User: The target is the mannitol-specific phosphotransferase enzyme IIA component from Bacillota: MSEILKKENIYLNCELEDKEAVIRRIGEIFVKDGYATDQYTRAMLEKEKVFNTAIGSSLAIPHGIESMKDQVLQSGIVVMTFPQGLPWGEQEIVKLVVGIAARGDEHIDILSNIATHCASEEETEKIIRSSRDEIYEFFAGV

The starting design is an 89-residue minibinder: MSLSKEEIKEVVREVVEEGKGLAEEAFKEVLEYLDEVQKYPELQVLAVLVKAELKFNVDGPPYSSEEERKEQVRKVKEVLKKAIKELLQ

Predicted complex (target, then binder):
Amino acid sequence: MSEILKKENIYLNCELEDKEAVIRRIGEIFVKDGYATDQYTRAMLEKEKVFNTAIGSSLAIPHGIESMKDQVLQSGIVVMTFPQGLPWGEQEIVKLVVGIAARGDEHIDILSNIATHCASEEETEKIIRSSRDEIYEFFAGV
Amino acid sequence: MSLSKEEIKEVVREVVEEGKGLAEEAFKEVLEYLDEVQKYPELQVLAVLVKAELKFNVDGPPYSSEEERKEQVRKVKEVLKKAIKELLQ
């Protein structure tokens, strides 16, 4: 799985949107690029209803509920930045959103790489100020 | 001090195994605990990764009794406390 992130799937300085609109757009990208079925979009929306995918440091990791993991066809991620902040649930504001479609245990390496670069607010702010090429190098990881 | 990727993955595996089947309220309590752990610079990567892995593996089970929820939280916290103690020696 050497191509979990394509440079064109790094969206910088996105306009302010609501959480559902962001998740639906990520789902459309996953379908278009062959990472997941259209049912995975519902899996991600259902996950956000069960509980919030914000994990601190202004970072959210939308992904589908475990029971629909079979809707993932190949592992892939989509990165979006929101320098002005995006409401993510009742009390969270995020600036970095990484949508995740992952097969099997492949999410572990994806999450490890994210955690290494986004463990604090300061680290997330560095990502937000980075170029598309730099973000690609941070998260495309092997 | 820096934690190796393999050491962090091992701790995460243990915590996630203990955290499978957490009720929603128990899960929220564990997340609040991890937010406190994340305040320590040497534990930030660990805390973020544990939170992310728990969110990947826990969709919130059906209703469980309050006593089951307390026991679930206790077990996860004990595994995490033991691992943190070993990593910080």

How does it sit?

Reply: Every structure and binding effect here is computed, not measured. The binder's third helix lays V45, V48, L49 and A52 along the target's L111–A119 stretch, while F56 nestles among target I61, H63, I100, H107 and L111. Binder F27 meets target F51, and D59 forms a salt bridge with target K47.

User: Suppose the first step is F27V+F56Q. What happens to predicted binding?

Reply: It decreases, so the start remains the working design. V27 still reaches target F51. Q56 hydrogen-bonds to target E66 but leaves I61, I100, H107 and L111, and that lost nonpolar contact may be the cost.

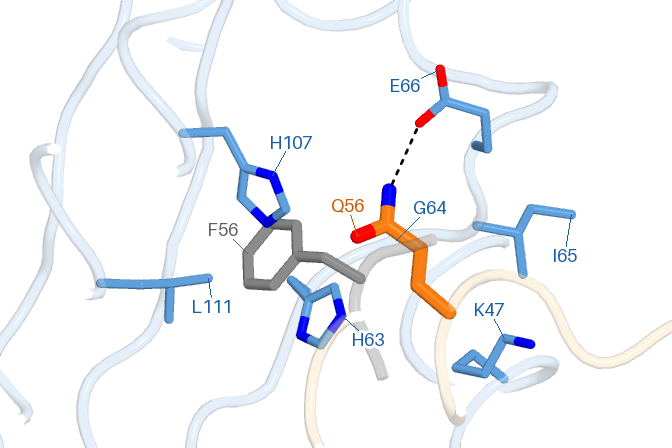
F56Q near target H63, E66 and L111, with the old side chain gray, the new one orange and target residues blue. Dashes in these pictures mark polar contacts in a single prediction; a bond that most other predictions lack is treated as absent in the text.

User: True or false: L49M+E53L strengthens predicted binding.

Reply: False; it is essentially unchanged, and neither replacement stays. On the third helix, M49 loses target L111, while L53 trades a hydrogen bond to target H107 for contact with I108. Gains and losses may cancel.

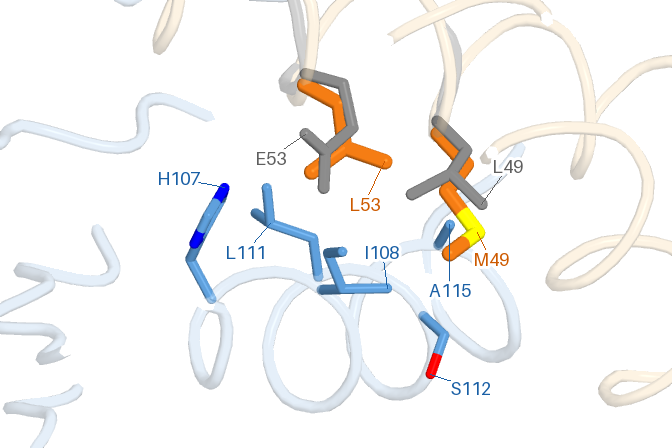
L49M+E53L beside target H107, I108, L111 and S112.

User: What would you expect A52L+D59V to do to binding?

Reply: Probably nothing, so both are dropped. L52 extends from target L111 to I55, I61, I114 and A115, but V59, in the following loop, gives up the salt bridge to target K47. One could offset the other.

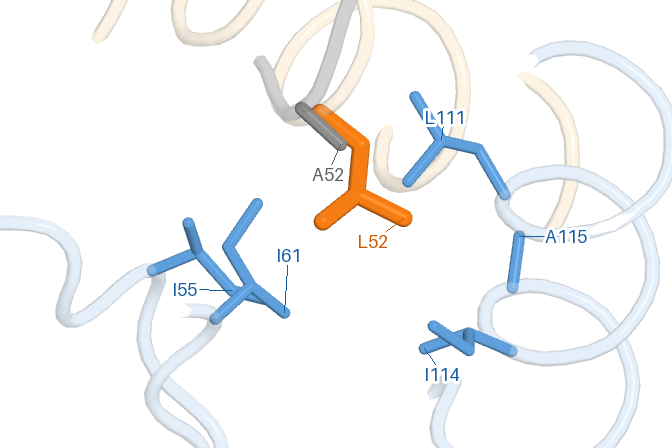
A52L among target I55, I61, L111, I114 and A115.

User: Does L49E+F56Y make this a weaker binder?

Reply: No, a stronger one is predicted, and both enter the working design. E49 leaves target L111 and lies against S112 and A115, a partly polar spot that may suit glutamate. Y56 keeps most of phenylalanine's neighbors. Neither can take sole credit.

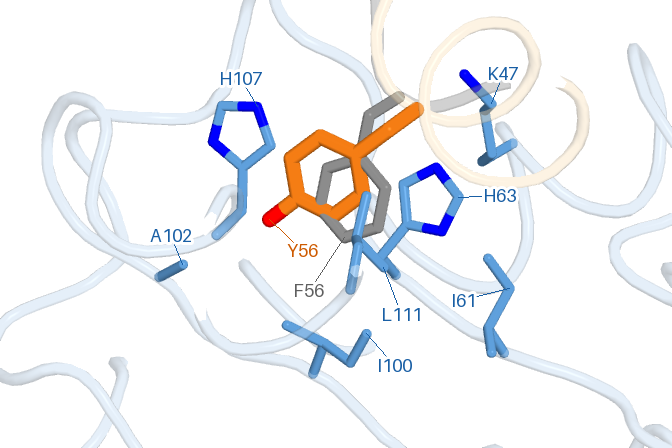
F56Y beside target H63, I100, H107 and L111.

User: True or false: compared with the working design, A52L+S64Y changes predicted binding very little.

Reply: True, and neither is kept. L52 again reaches further across the nonpolar surface, while loop residue 64 has no lasting target contact either way. Filling that space apparently adds little, even with D59 retained.

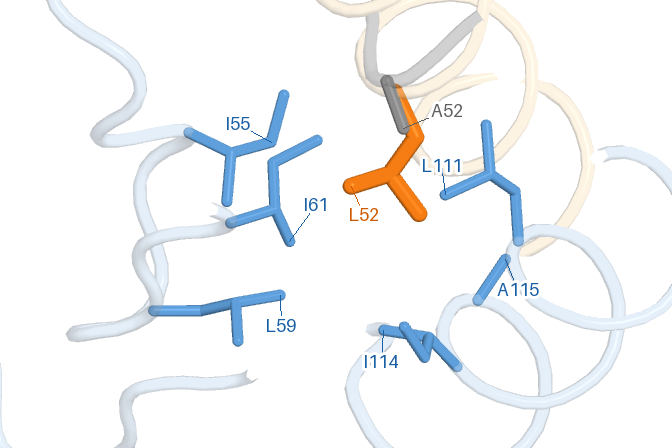
A52L with target I55, I61, L111 and I114.

User: Say we introduce L22D+Y56H. What happens?

Reply: Predicted binding drops sharply, and the pair is discarded. The variant cannot be placed reliably, so its contacts are unknown. Smaller, more polar histidine may suit tyrosine's niche poorly, or charge may be unwelcome at loop residue L22, which grazed target F51.

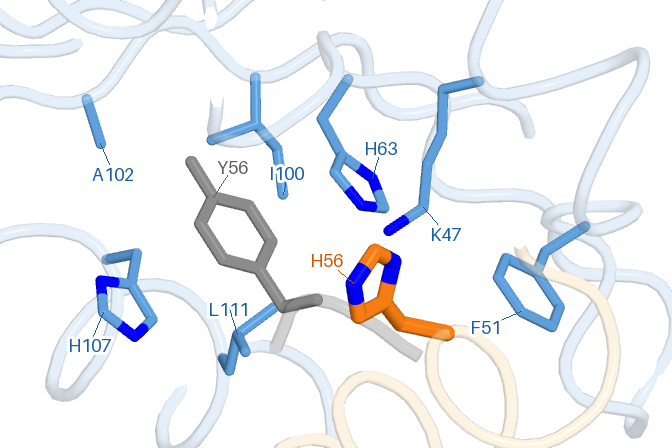
Y56H, laid onto the earlier design's pose, near target H63, I100, H107 and L111.

User: True or false: A23S+Y56F strengthens predicted binding.

Reply: False; it holds about level, so the working design stands. Loop residue 23 loses a faint touch on target F51, and F56 meets the same side chains as tyrosine. The ring seems more important than its hydroxyl.

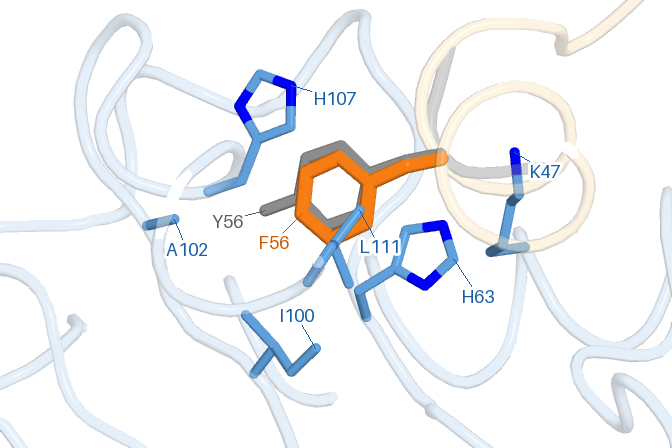
Y56F among target H63, I100, H107 and L111.

User: What do you expect from G21E+K55V?

Reply: Probably stronger binding, and both carry forward. Loop residue 21 stays clear of the target. V55 gives up lysine's hydrogen bonds to the backbone of target N52 and A54, still rests against T53 and I55, and adds a backbone hydrogen bond to H63. A compact nonpolar group may fit better, though E21 could help indirectly.

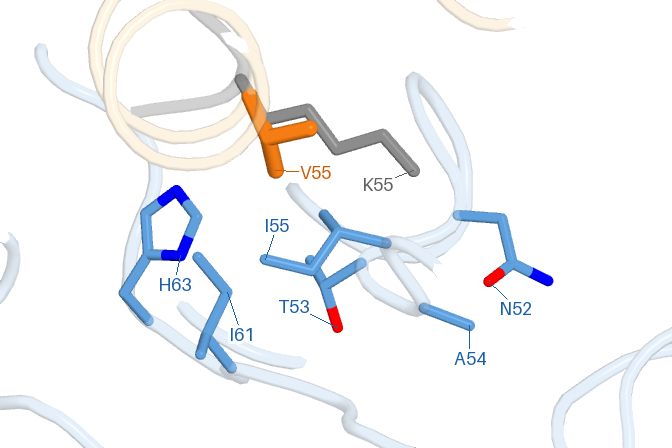
K55V beside target N52, T53, I55 and H63.

User: Does F27M+A52P weaken predicted binding?

Reply: Yes, greatly, and both are dropped. No dependable placement emerges. F27 had touched target F51, and A52 target L111. Proline may disrupt the main binding helix, but methionine's share is unknown.

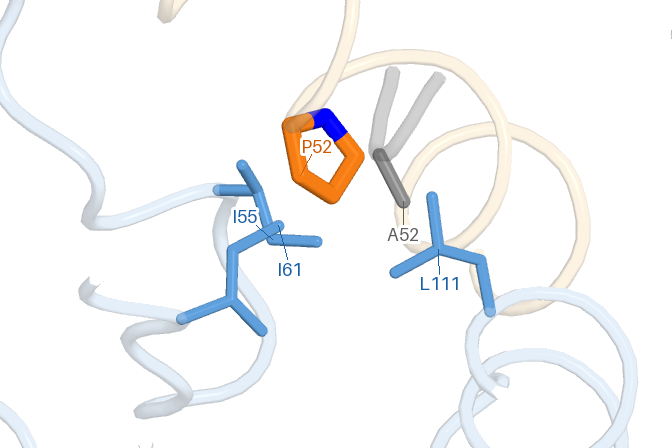
A52P, laid onto the earlier design's pose, near target I55, I61 and L111.

User: True or false: E53F+K81E changes predicted binding very little.

Reply: False; it improves greatly, and both join the working design. F53 covers target I108 as well as L111, while residue 81, on the fourth helix, stays away from the target. A broad ring over those nonpolar side chains is a plausible cause, especially as leucine brought no gain in its pair, but it is not isolated.

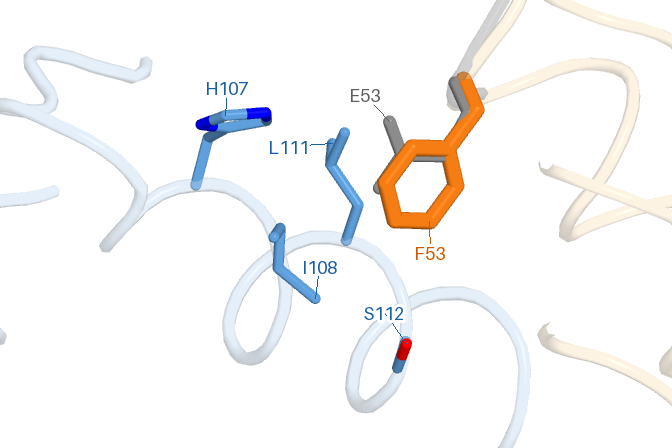
E53F beside target H107, I108 and L111.

User: Suppose we introduce Q44W+V58I. What happens?

Reply: Predicted binding falls steeply, so neither stays. On the third helix, W44 lies against target A119 and S120, which glutamine only brushed. Loop residue I58 keeps valine's contacts with target K47 and F51. Binder A52, Y56 and P62 each lose a contact, so the added bulk may shift the fit.

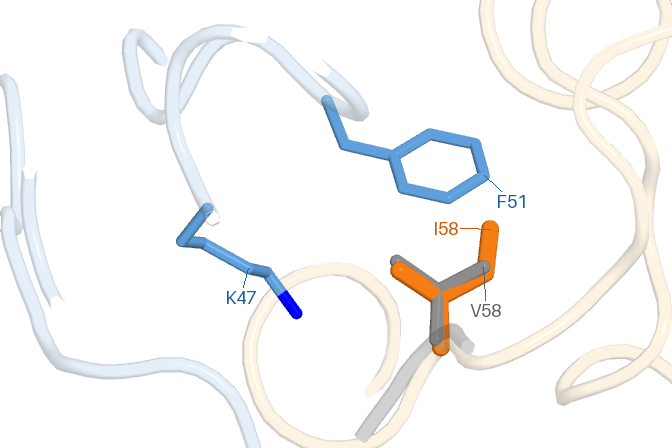
V58I beside target K47 and F51.

User: True or false: V48I+E49D strengthens predicted binding.

Reply: False; it gets much weaker, and the pair is set aside. I48 adds target I55 to its contacts, but the shorter D49 loses glutamate's hydrogen bond and contact with target S112. Lost reach at 49 or crowding at 48 could be responsible.

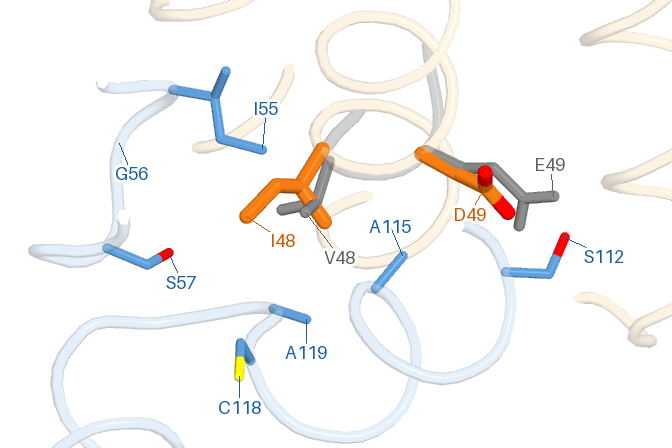
V48I+E49D near target I55, S112, A115 and A119.

User: What would you expect Y56F+G60A to do?

Reply: Probably weaken binding a great deal, so the working design stands. F56 gains target I100 but loses a backbone hydrogen bond to K47. Loop residue A60 presses closer to target F51, while binder E24 and P62 leave target V50. Y56F was tolerated earlier, which casts suspicion on alanine, though the surrounding design has since changed.

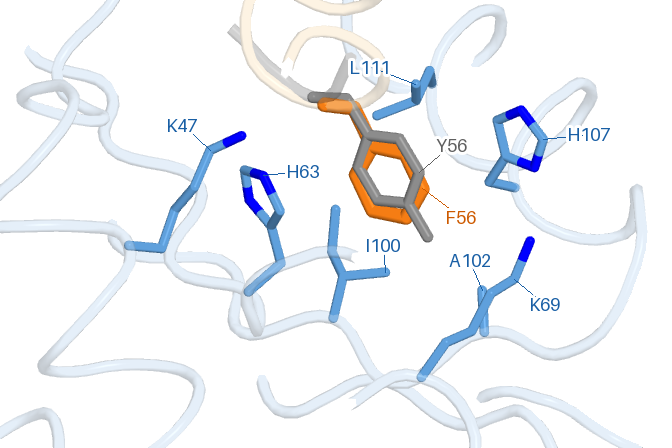
Y56F near target K47, H63, I100 and H107.

User: Does A52R+Y56L make this a weaker binder?

Reply: Yes, far weaker by prediction, and both are discarded. Its position on the target is uncertain. Arginine brings a long, charged side chain to the nonpolar patch by target L111, and leucine removes the ring beside H63 and H107. Either could hurt.

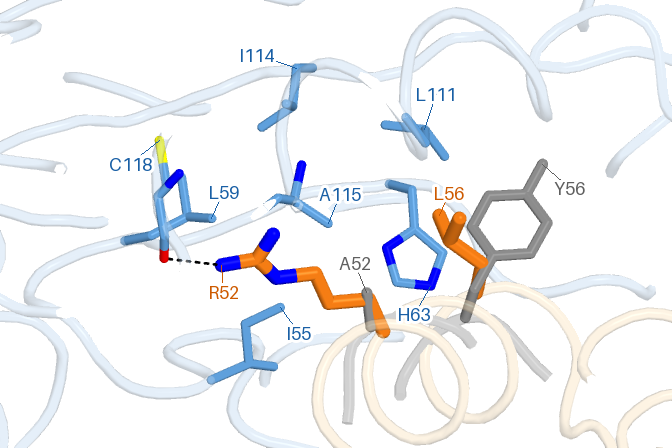
A52R+Y56L with target I55, H63, L111 and I114.

User: True or false: Q44R+Y56F changes predicted binding very little.

Reply: True, so neither is adopted. R44 reaches target A119 and S120, and F56 again trades the K47 backbone bond for I100. This supports G60A as the earlier liability, and shows that a long side chain can be tolerated at 44.

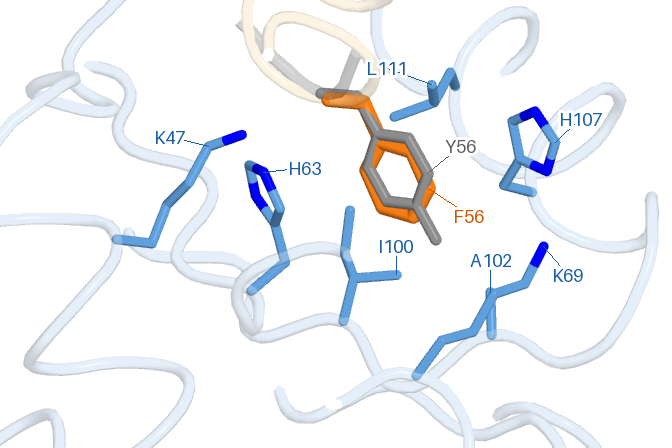
Y56F beside target K47, H63, I100 and L111.

User: Say we introduce F27L+G60P. What happens?

Reply: Predicted binding increases, and both are kept. L27 holds on to target F51, and its second-helix neighbors E24, K28 and L31 now touch that ring too. P60 meets target V50 and F51. Proline may brace the loop as alanine cannot, or leucine may let the helix settle closer; the effects are not separated.

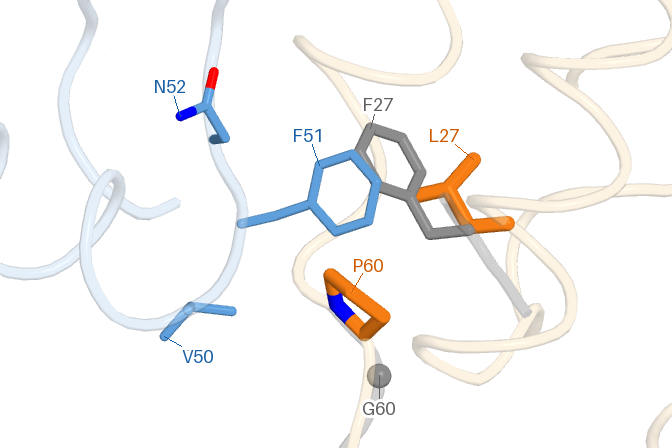
F27L+G60P around target V50, F51 and N52.

User: Which design comes out best?

Reply: This last one, carrying G21E+F27L+L49E+E53F+K55V+Y56+G60P+K81E, with Y56 replacing the original phenylalanine. It has a confidently modelled interface and is predicted to bind far better than the start: MSLSKEEIKEVVREVVEEGKELAEEALKEVLEYLDEVQKYPELQVLAVEVKAFLVYNVDPPPYSSEEERKEQVRKVKEVLEKAIKELLQ

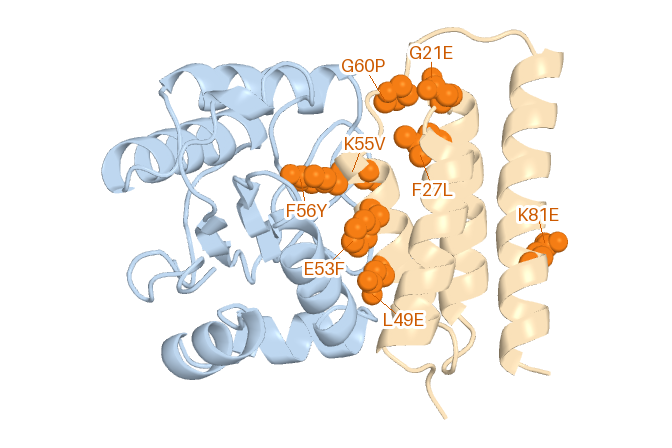
The final complex, with the target pale blue, the binder pale orange and side chains that differ from the start as orange spheres.

User: What does this target want from a binder?

Reply: The predictions favor a largely nonpolar helix face with aromatic rings: phenylalanine at binder 53, over target H107, I108 and L111, and tyrosine or phenylalanine at 56, beside target H63. Compact valines fit at 45, 48 and 55, alanine suffices at 52, and glutamate at 49 reaches target S112. Binder L27, L31 and P60 help enclose target F51. Around these, binder Q38 hydrogen-bonds to target S57, K51 to the backbone of target I55, and D59 pairs with target K47.

They disfavor glutamine, histidine or leucine at 56, proline or arginine at 52, alanine at 60, and the pairs Q44W+V58I and V48I+E49D. Every replacement came with a partner, so these single-position preferences remain inferences.